Mutating a minibinder against a Novosphingobium thioesterase

The target is a thioesterase from Novosphingobium.

Target sequence: MPKPDPSLLNPSRYTGRHVIMPRFGDLDYNMHVNNAAMAMFMEDARFCFNRSNGFYDDLGESKSMLVSIAIEFLEQTHVDTPVTVHSAYERLGRSSLTLLQLATQDNRAVAFARSVVVTATSAGVAMPLPAAFVEKAHTLMLRP

Starting binder sequence: SRRKAFLERYRALKERIEELVEYLKSKNPNPARAIKMFLEHVEVVEKSNDKEALRYLREKGYSYDDLEKFLEILKYMIKKELG

A model of the two together, with the target as the first chain:
């Protein structure tokens, strides 16, 4: 994945916010938050963002699946300070959506992620994003 | 108990941890702050009974597994930095 455009590293462009306190179990042997822990922080924030926006309620019988995530690790992340994950939708397709997430700590950009989620039946047949969700999600897109 | 087992491991390393903190003070303040935070939790665990300590850790979002992992990181750092 290419380096993120610096304009994507501006937290004020994001429409969702989730604060996580790192634990000692999240550390590597250099006392930095390890890559796997950062990915879990992104997942927690993504779940909360989608849930708070009604995504899961609007799915009805459809299911959602994360089909890709690409994470750039920008700076070292420490245990003694909260990590904030900022989230926003980047693109709403017919049966998929792309999210952007920016993790910050002490106002430093420490990680960036782009994720793709698809909606489908339990048998894996693509289904449109719920219309009610799409209408709401326009206000939750990444700000200019 | 998990508390007694953890404290036994901690106490075996206590003097080396203190030496590590002195070594790191002005040299690398981020690890020193992490160790200080850990030591504050250990102090509460030492002064508490098993039930109180577990409640305290849960309120802070921690488990003994977290604290024991940090001890393993400290053992590694002690070898790396102090020999």
């Amino acid at each position: 994945m290419p380096k993120p455009d610096p304009s994507l590293l501006n937290p004020s462009r994001y429409t969702g916010r989730h604060v996580i306190m790192p634990r000692f179990g999240d550390l590597d042997y250099n006392m930095h938050v390890n890559n796997a822990a950062m990915a879990m922080f992104m997942e927690d924030a993504r779940f909360c963002f989608n849930r708070s926006n009604g995504f899961y309620d609007d799915l009805g019988e459809s299911k959602s699946m994360l089909v890709s995530i690409a994470i750039e690790f920008l700076e070292q992340t420490h245990v003694d300070t909260p990590v904030t994950v900022h989230s926003a939708y980047e693109r709403l397709g017919r049966s998929s959506l792309t999210l952007l997430q920016l993790a910050t700590q002490d106002n430093r950009a420490v990680a960036f992620a782009r994720s793709v989620v698809v909606t489908a039946t339990s048998a894996g047949v693509a289904m449109p994003l719920p219309a009610a969700f799409v209408e709401k999600a326009h206000t939750l897109m990444l700000r200019p | 108990s998990r508390r007694k087992a953890f404290l036994e491991r901690y106490r075996a390393l206590k003097e080396r941890i203190e030496e590590l903190v002195e070594y790191l003070k002005s040299k690398n303040p981020n690890p020193a702050r992490a160790i200080k935070m850990f030591l504050e939790h250990v102090e509460v665990v030492e002064k508490s009974n098993d039930k109180e300590a577990l409640r305290y850790l849960r309120e802070k979002g921690y488990s003994y597994d977290d604290l024991e992992k940090f001890l393993e990181i400290l053992k590694y750092m002690i070898k790396k930095e102090l020999g």

Nothing here is measured in an experiment: all structures and binding effects are computational predictions.

The first mutant combines A to V at position 34 with Y to Q at position 62, and the predicted consequence for complex formation is a gain. In binder helix 2, V34 packs against target M31, which alanine only grazes. In a binder loop, Q62 keeps the tyrosine's contacts with target R23 and F24 and adds a hydrogen bond to the F24 backbone. Either mutation could be responsible. Both carry forward into the incumbent, the best design so far.

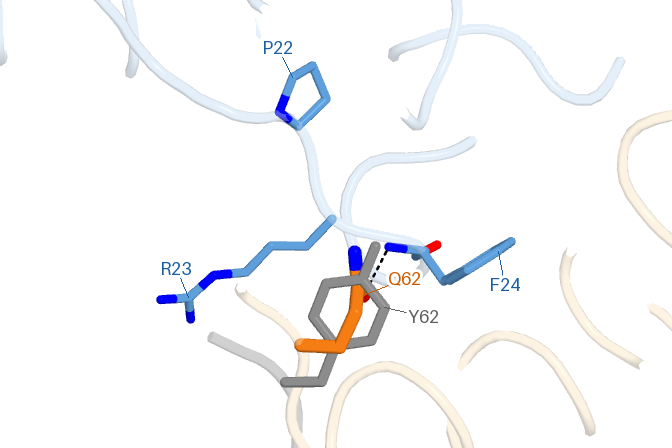
Y to Q at position 62, with the old side chain in gray, the new one in orange, and target P22, R23 and F24 in blue. Only one of the repeated predictions is pictured each time, with dashes for its possible hydrogen bonds; only those that persist from model to model count as bonds in the text.

The mutant with P to F at position 31 is predicted to bind about as well as the incumbent. This helix 2 proline rests against target M31, and phenylalanine reaches target N30 as well. A wider contact need not be a better one, and the proline stays.

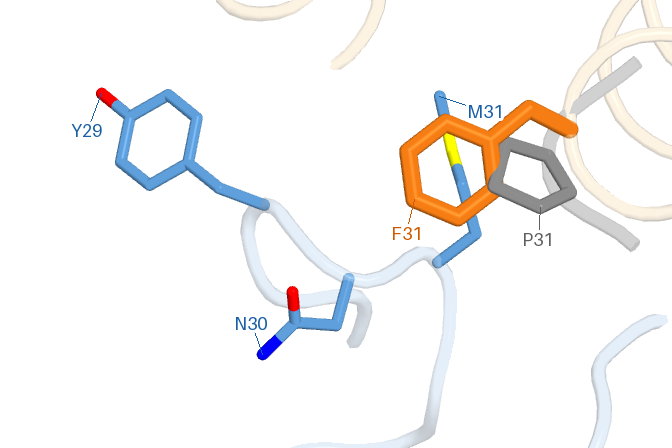
P to F at position 31, beside target Y29, N30 and M31.

If N to Y at position 30 is tested, it is expected to come out far ahead of the incumbent. The binder's asparagine, in helix 2, hydrogen bonds to target H32. Tyrosine instead lays its ring against target M31, H32 and H78 and hydrogen bonds to the backbone of target M31 and V79. It probably suits this loop surface by offering both a broad ring for packing and a hydroxyl to anchor it. Y30 joins the incumbent.

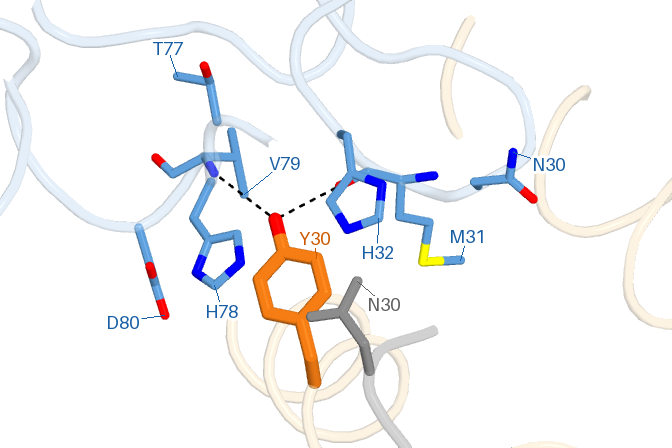
N to Y at position 30, among target M31, H32, H78 and V79.

Reverting Q to Y at position 62 brings a predicted loss in binding. Tyrosine still lies against target R23 and F24, but the hydrogen bond to the F24 backbone disappears. This reversion isolates half of the first mutant and supports glutamine in its own right, likely because its flexible amide can reach the target backbone. Q62 stays.

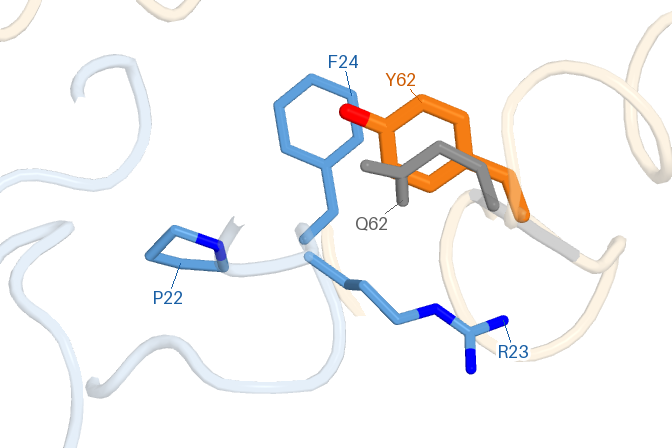
Q to Y at position 62, beside target P22, R23 and F24.

The mutant with D to G at position 66 and I to Y at position 73 is predicted to be a weaker binder than the incumbent. Both sit in helix 4. D66 fits against target R23, F24 and G25 and hydrogen bonds to the G25 backbone, whereas glycine hardly reaches the target and tends to destabilize helices. Y73 keeps target Y29 but trades the hydrophobic L27 and M31 for D28. Either could hurt, and neither is kept.

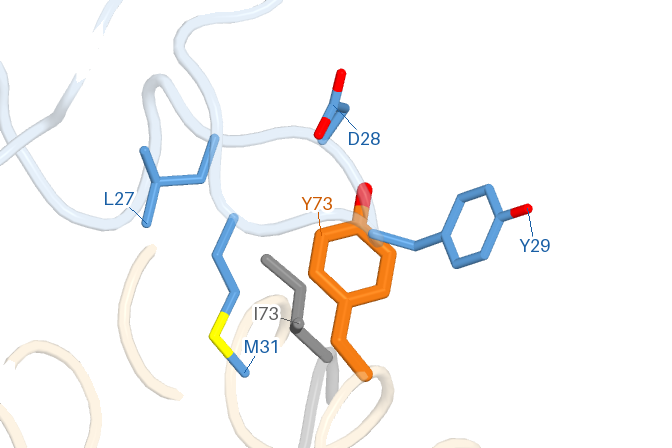
I to Y at position 73, with target L27, D28, Y29 and M31.

If V to R at position 34 and F to Y at position 38 are tested together, they are expected to fall far behind the incumbent. In helix 2, V34 touches target F24, M31 and V79, and F38 also meets F24. The mutant cannot be placed reliably on the target, so its contacts are unknown. Burying a charge and a hydroxyl in this hydrophobic patch may be costly. Both mutations are dropped.

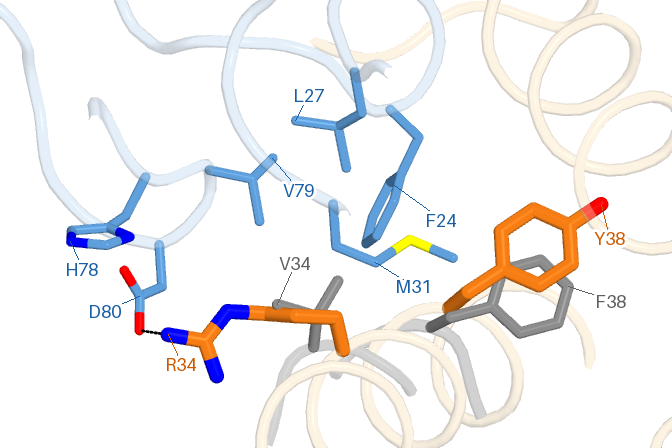
V to R at position 34 and F to Y at position 38, with target F24, M31 and V79.

For D to M at position 66, the computed effect on complex formation is a loss. Methionine still covers target R23, F24 and G25, but the hydrogen bond to the G25 backbone goes, as does binder Q62's bond to the target F24 backbone. As with glycine, the missing polar anchor is a plausible cause. D66 stays.

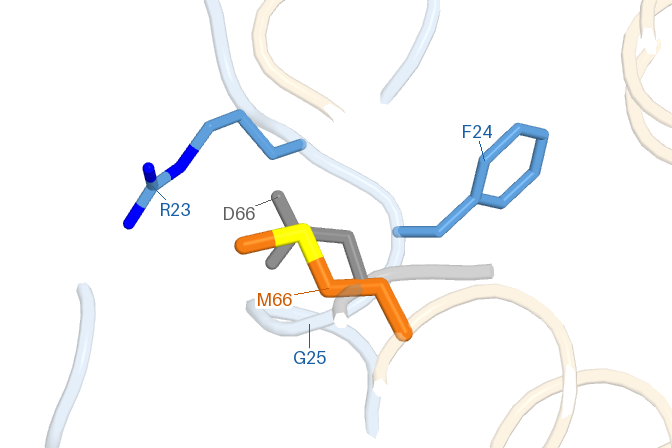
D to M at position 66, against target R23, F24 and G25.

The mutant with R to Y at position 33 and F to L at position 38 is predicted to bind far more weakly than the incumbent. R33, in helix 2, forms a salt bridge with target D80, which tyrosine replaces with a hydrogen bond. L38 still touches target F24, though without an aromatic ring. Lost charge pairing and poorer packing may both contribute, and the pair is discarded.

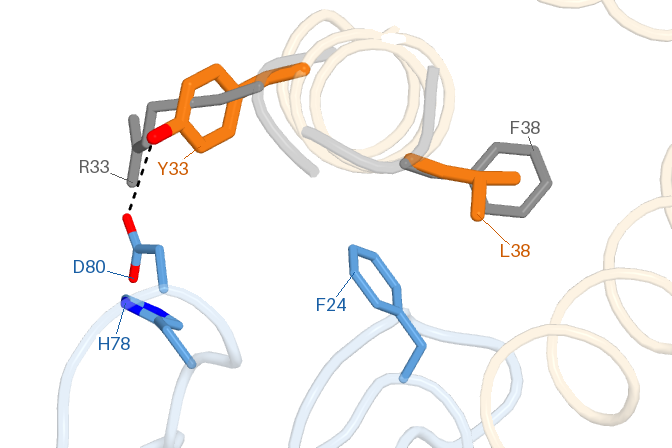
R to Y at position 33 and F to L at position 38, with target F24, H78 and D80.

If Y to F at position 30 is tested with E to S at position 72, the mutant is expected to trail the incumbent. F30 preserves the ring contacts but cannot hydrogen bond to the backbone of target M31 and V79. In helix 4, E72 only skims target Y29, and serine makes no lasting contact. Position 30 is the likelier cause, though this pair cannot establish that. Neither mutation is kept.

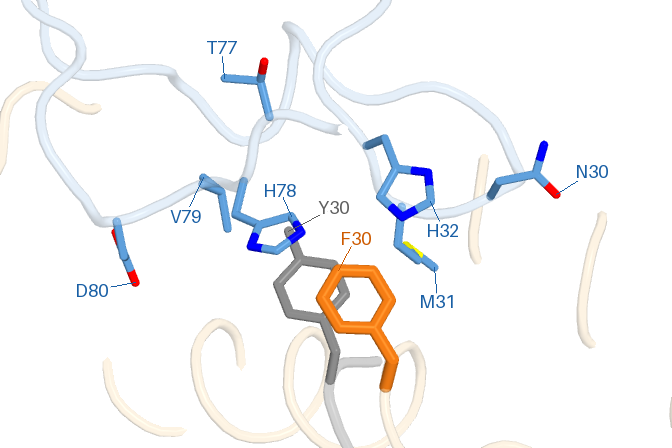
Y to F at position 30, among target M31, H32, H78 and V79.

Pairing P to L at position 31 with F to V at position 38 gives a large predicted loss. L31 sits more closely against target M31 than proline does, and V38 still meets target F24. Nearby, however, binder Y30 loses its packing with target M31, and binder V34 loses both F24 and M31. These shifts suggest that helix 2 seats differently. The incumbent stands.

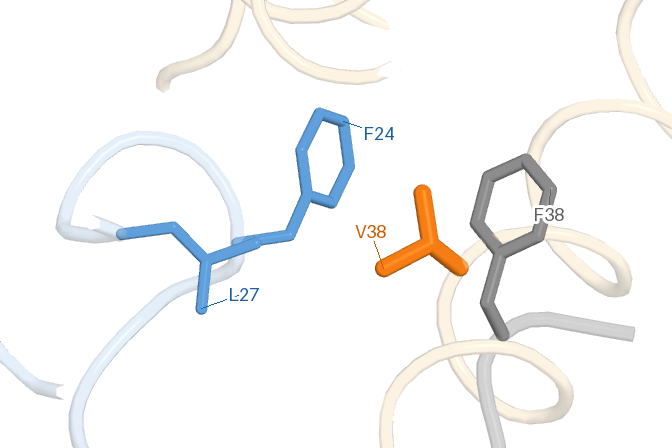
F to V at position 38, beside target F24 and L27.

The mutant with F to W at position 38 and F to I at position 70 is predicted to bind much like the incumbent. W38 retains the contact with target F24. In helix 4, F70 spans target F24, L27 and M31, while isoleucine reaches only F24. The larger ring at 38 may offset the smaller residue at 70, but the contacts do not settle this. Neither mutation is carried forward.

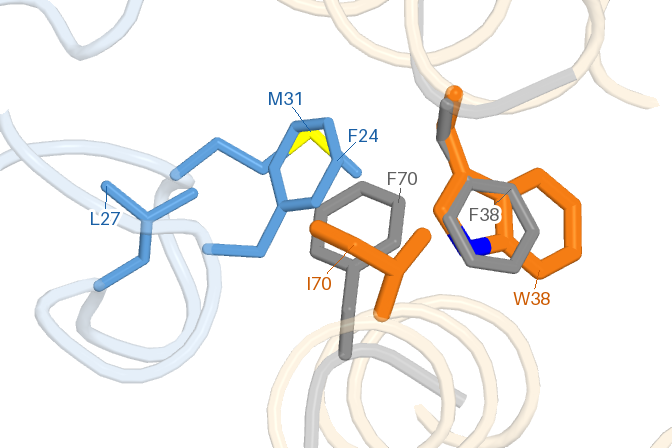
F to W at position 38 and F to I at position 70, with target F24, L27 and M31.

If P to F at position 31 and L to M at position 67 are tested, they are expected to come out behind the incumbent. F31 again contacts target N30 and M31. In helix 4, L67 presses against target F24, which methionine only brushes. Since F31 is roughly neutral in an earlier background, suspicion falls on the looser fit at 67. Both mutations are set aside.

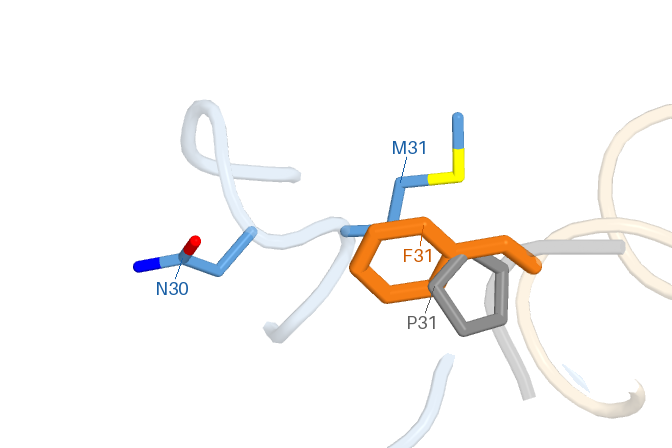
P to F at position 31, next to target N30 and M31.

Y to F at position 30, now on its own, yields a predicted loss. The ring still meets target M31, H32 and H78, but the backbone hydrogen bonds vanish, and binder R33 loses its salt bridge to target D80. The two side chains differ only by a hydroxyl, so that group appears to matter, both as an anchor and perhaps in positioning its neighbors. Y30 stays.

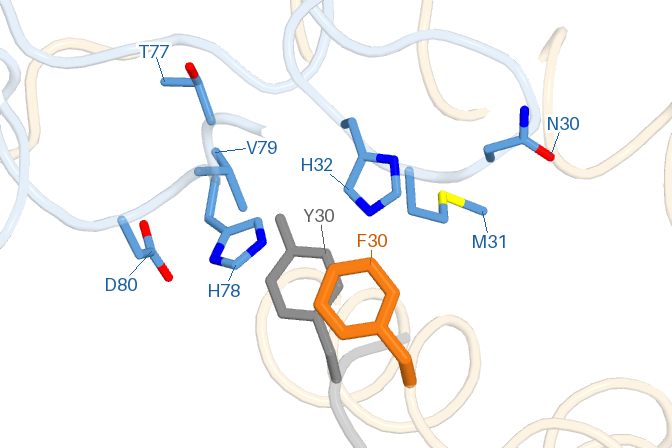
Y to F at position 30, with target M31, H32, H78, V79 and D80.

The mutant with V to A at position 34 and K to S at position 69 is predicted to be a stronger binder than the incumbent. Alanine, the starting residue, only grazes target F24, M31 and V79, where valine packs, and S69 in helix 4 largely gives up lysine's contact with target G25. These local losses do not explain the gain. Elsewhere, binder R33 adds a hydrogen bond to target H78 and binder Q62 bonds to the target P22 backbone, so smaller side chains may let other residues settle. Credit cannot be divided, and both mutations enter the incumbent.

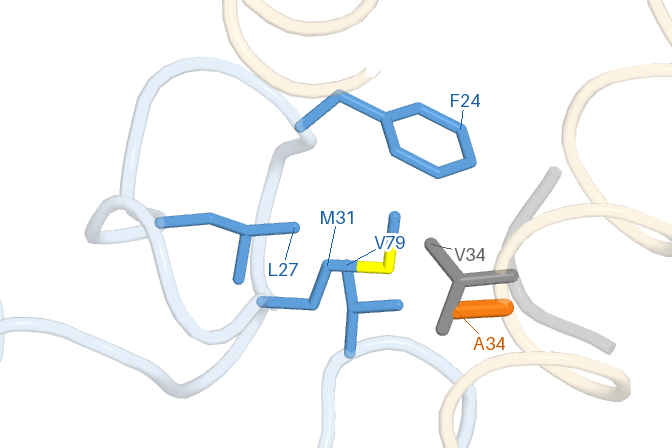
V to A at position 34, near target F24, L27, M31 and V79.

If R to L at position 33 and F to W at position 38 are tested, they are expected to lag behind the new incumbent. Leucine has no stable target contact, forfeiting arginine's salt bridge to D80 and hydrogen bond to H78. W38 touches target F24, but binder M37 and L67 no longer do, which may reflect crowding by the larger ring. Neither mutation is kept.

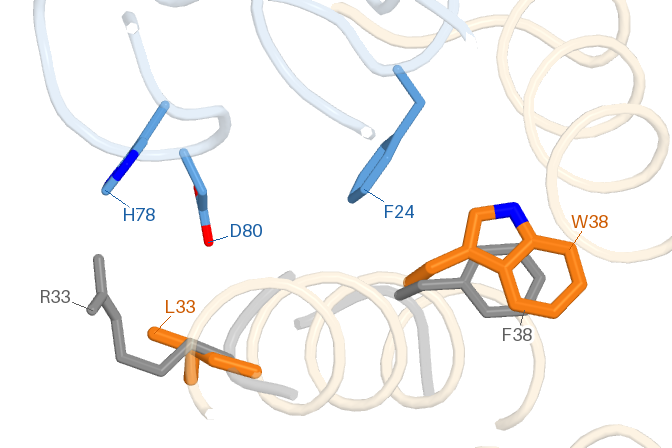
R to L at position 33 and F to W at position 38, with target F24, H78 and D80.

R to L at position 33 with F to M at position 38 produces a large computed loss in binding. The arginine's links to target H78 and D80 again disappear, and new hydrogen bonds from binder H41 and Q62 to target D80 do not compensate. M38 still contacts target F24. Because the previous mutant shares L33 and suffers less, an aromatic ring seems preferable at 38. The incumbent is unchanged.

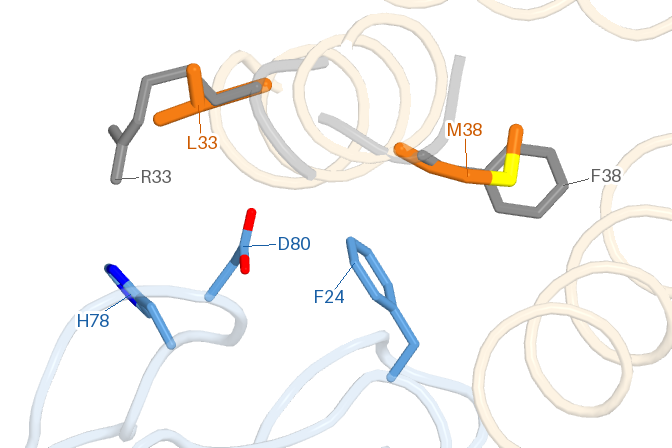
R to L at position 33 and F to M at position 38, with target F24, H78 and D80.

The mutant with L to W at position 67 and F to W at position 70 is predicted to be a far weaker binder than the incumbent. L67 and F70 both lie against target F24, and F70 extends to target L27 and M31. No trustworthy bound arrangement emerges for the mutant, so overfilling this space with tryptophans is only a possible explanation. Both mutations are rejected.

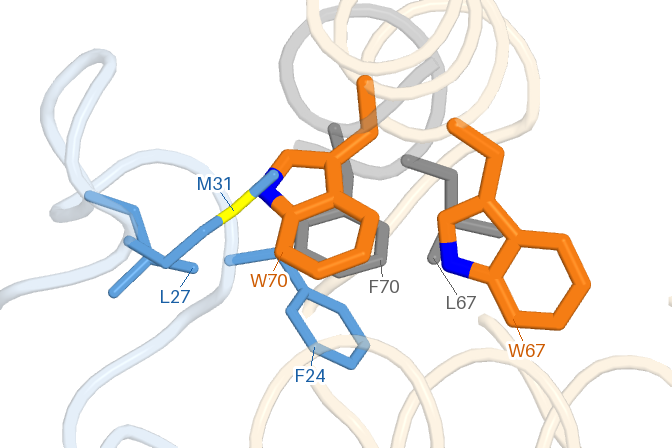
L to W at position 67 and F to W at position 70, with target F24, L27 and M31.

If F to L at position 70 is tested, it is expected to come out behind the incumbent. Leucine holds on to target F24 and M31 but misses L27, and binder R33 loses its hydrogen bond to target H78. Reduced hydrophobic coverage may be the cost. Isoleucine covers even less with no clear penalty, but it is seen only alongside W38, in an earlier background. F70 stays.

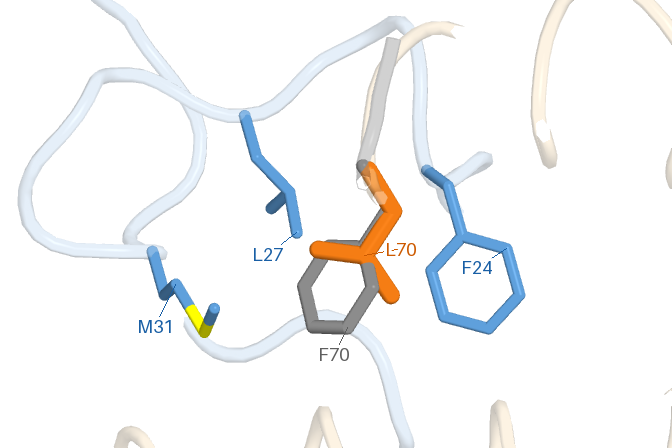
F to L at position 70, facing target F24, L27 and M31.

For F to M at position 38 with Q to R at position 62, the predicted consequence is a loss. M38 still meets target F24. R62 keeps the hydrogen bond to the target P22 backbone but loses glutamine's bond to the F24 backbone and its packing with target R23, whose positive charge may repel it. The missing ring at 38 could also contribute, and neither mutation is kept.

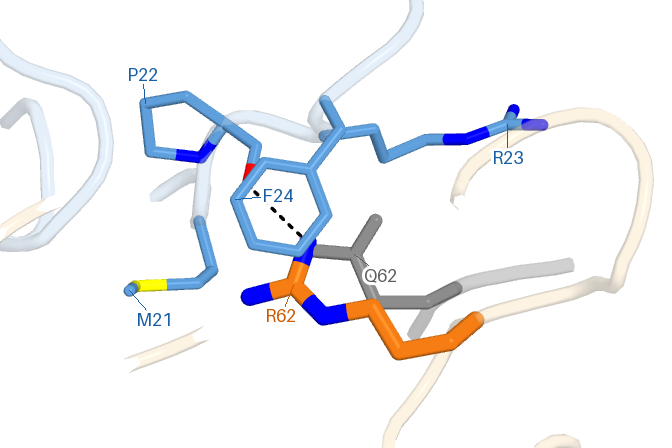
Q to R at position 62, beside target M21, P22, R23 and F24.

The best design overall carries N to Y at position 30, Y to Q at position 62 and K to S at position 69, with position 34 back at alanine. It is predicted to bind far better than the starting design, and its interface is modelled with confidence.

Final binder sequence: SRRKAFLERYRALKERIEELVEYLKSKNPYPARAIKMFLEHVEVVEKSNDKEALRYLREKGQSYDDLESFLEILKYMIKKELG

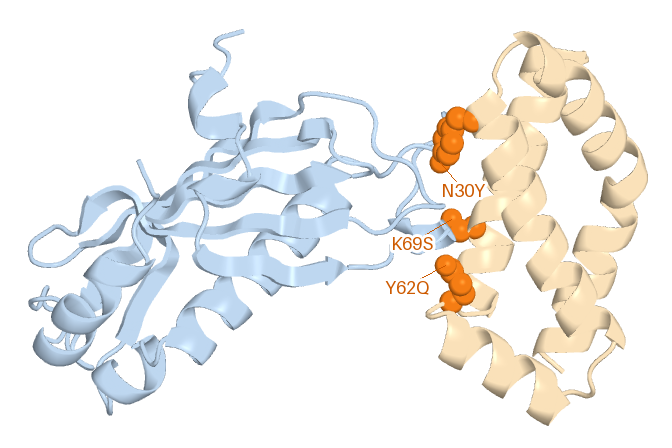
The whole final complex, with the target in pale blue, the binder in pale orange and the side chains that differ from the start as orange spheres.

Against this target, the predictions favor a binder that surrounds target F24 and covers L27 and M31 with well-fitted, mostly hydrophobic side chains. Binder M37, F38, H41, L67 and F70 gather around F24, while binder I35, I73, Y76 and M77 extend the contact across target L27, Y29 and M31. Phenylalanine at 38 and 70 and leucine at 67 are the safest choices, although 38 and 67 are never mutated alone.

Around that center, the predictions favor polar side chains that reach the backbone of the target: tyrosine at 30 for target M31 and V79, glutamine at 62 for target P22 and F24, and aspartate at 66 for target G25. Single mutations support each of these. Arginine at 33, which pairs with target D80 and H78, and small residues at 34 and 69 have support only from double mutants. The changes to avoid are those that remove these polar anchors, even when packing survives, and probably those that put a charge at 34, take the ring away from 38, or crowd 67 and 70 with tryptophans.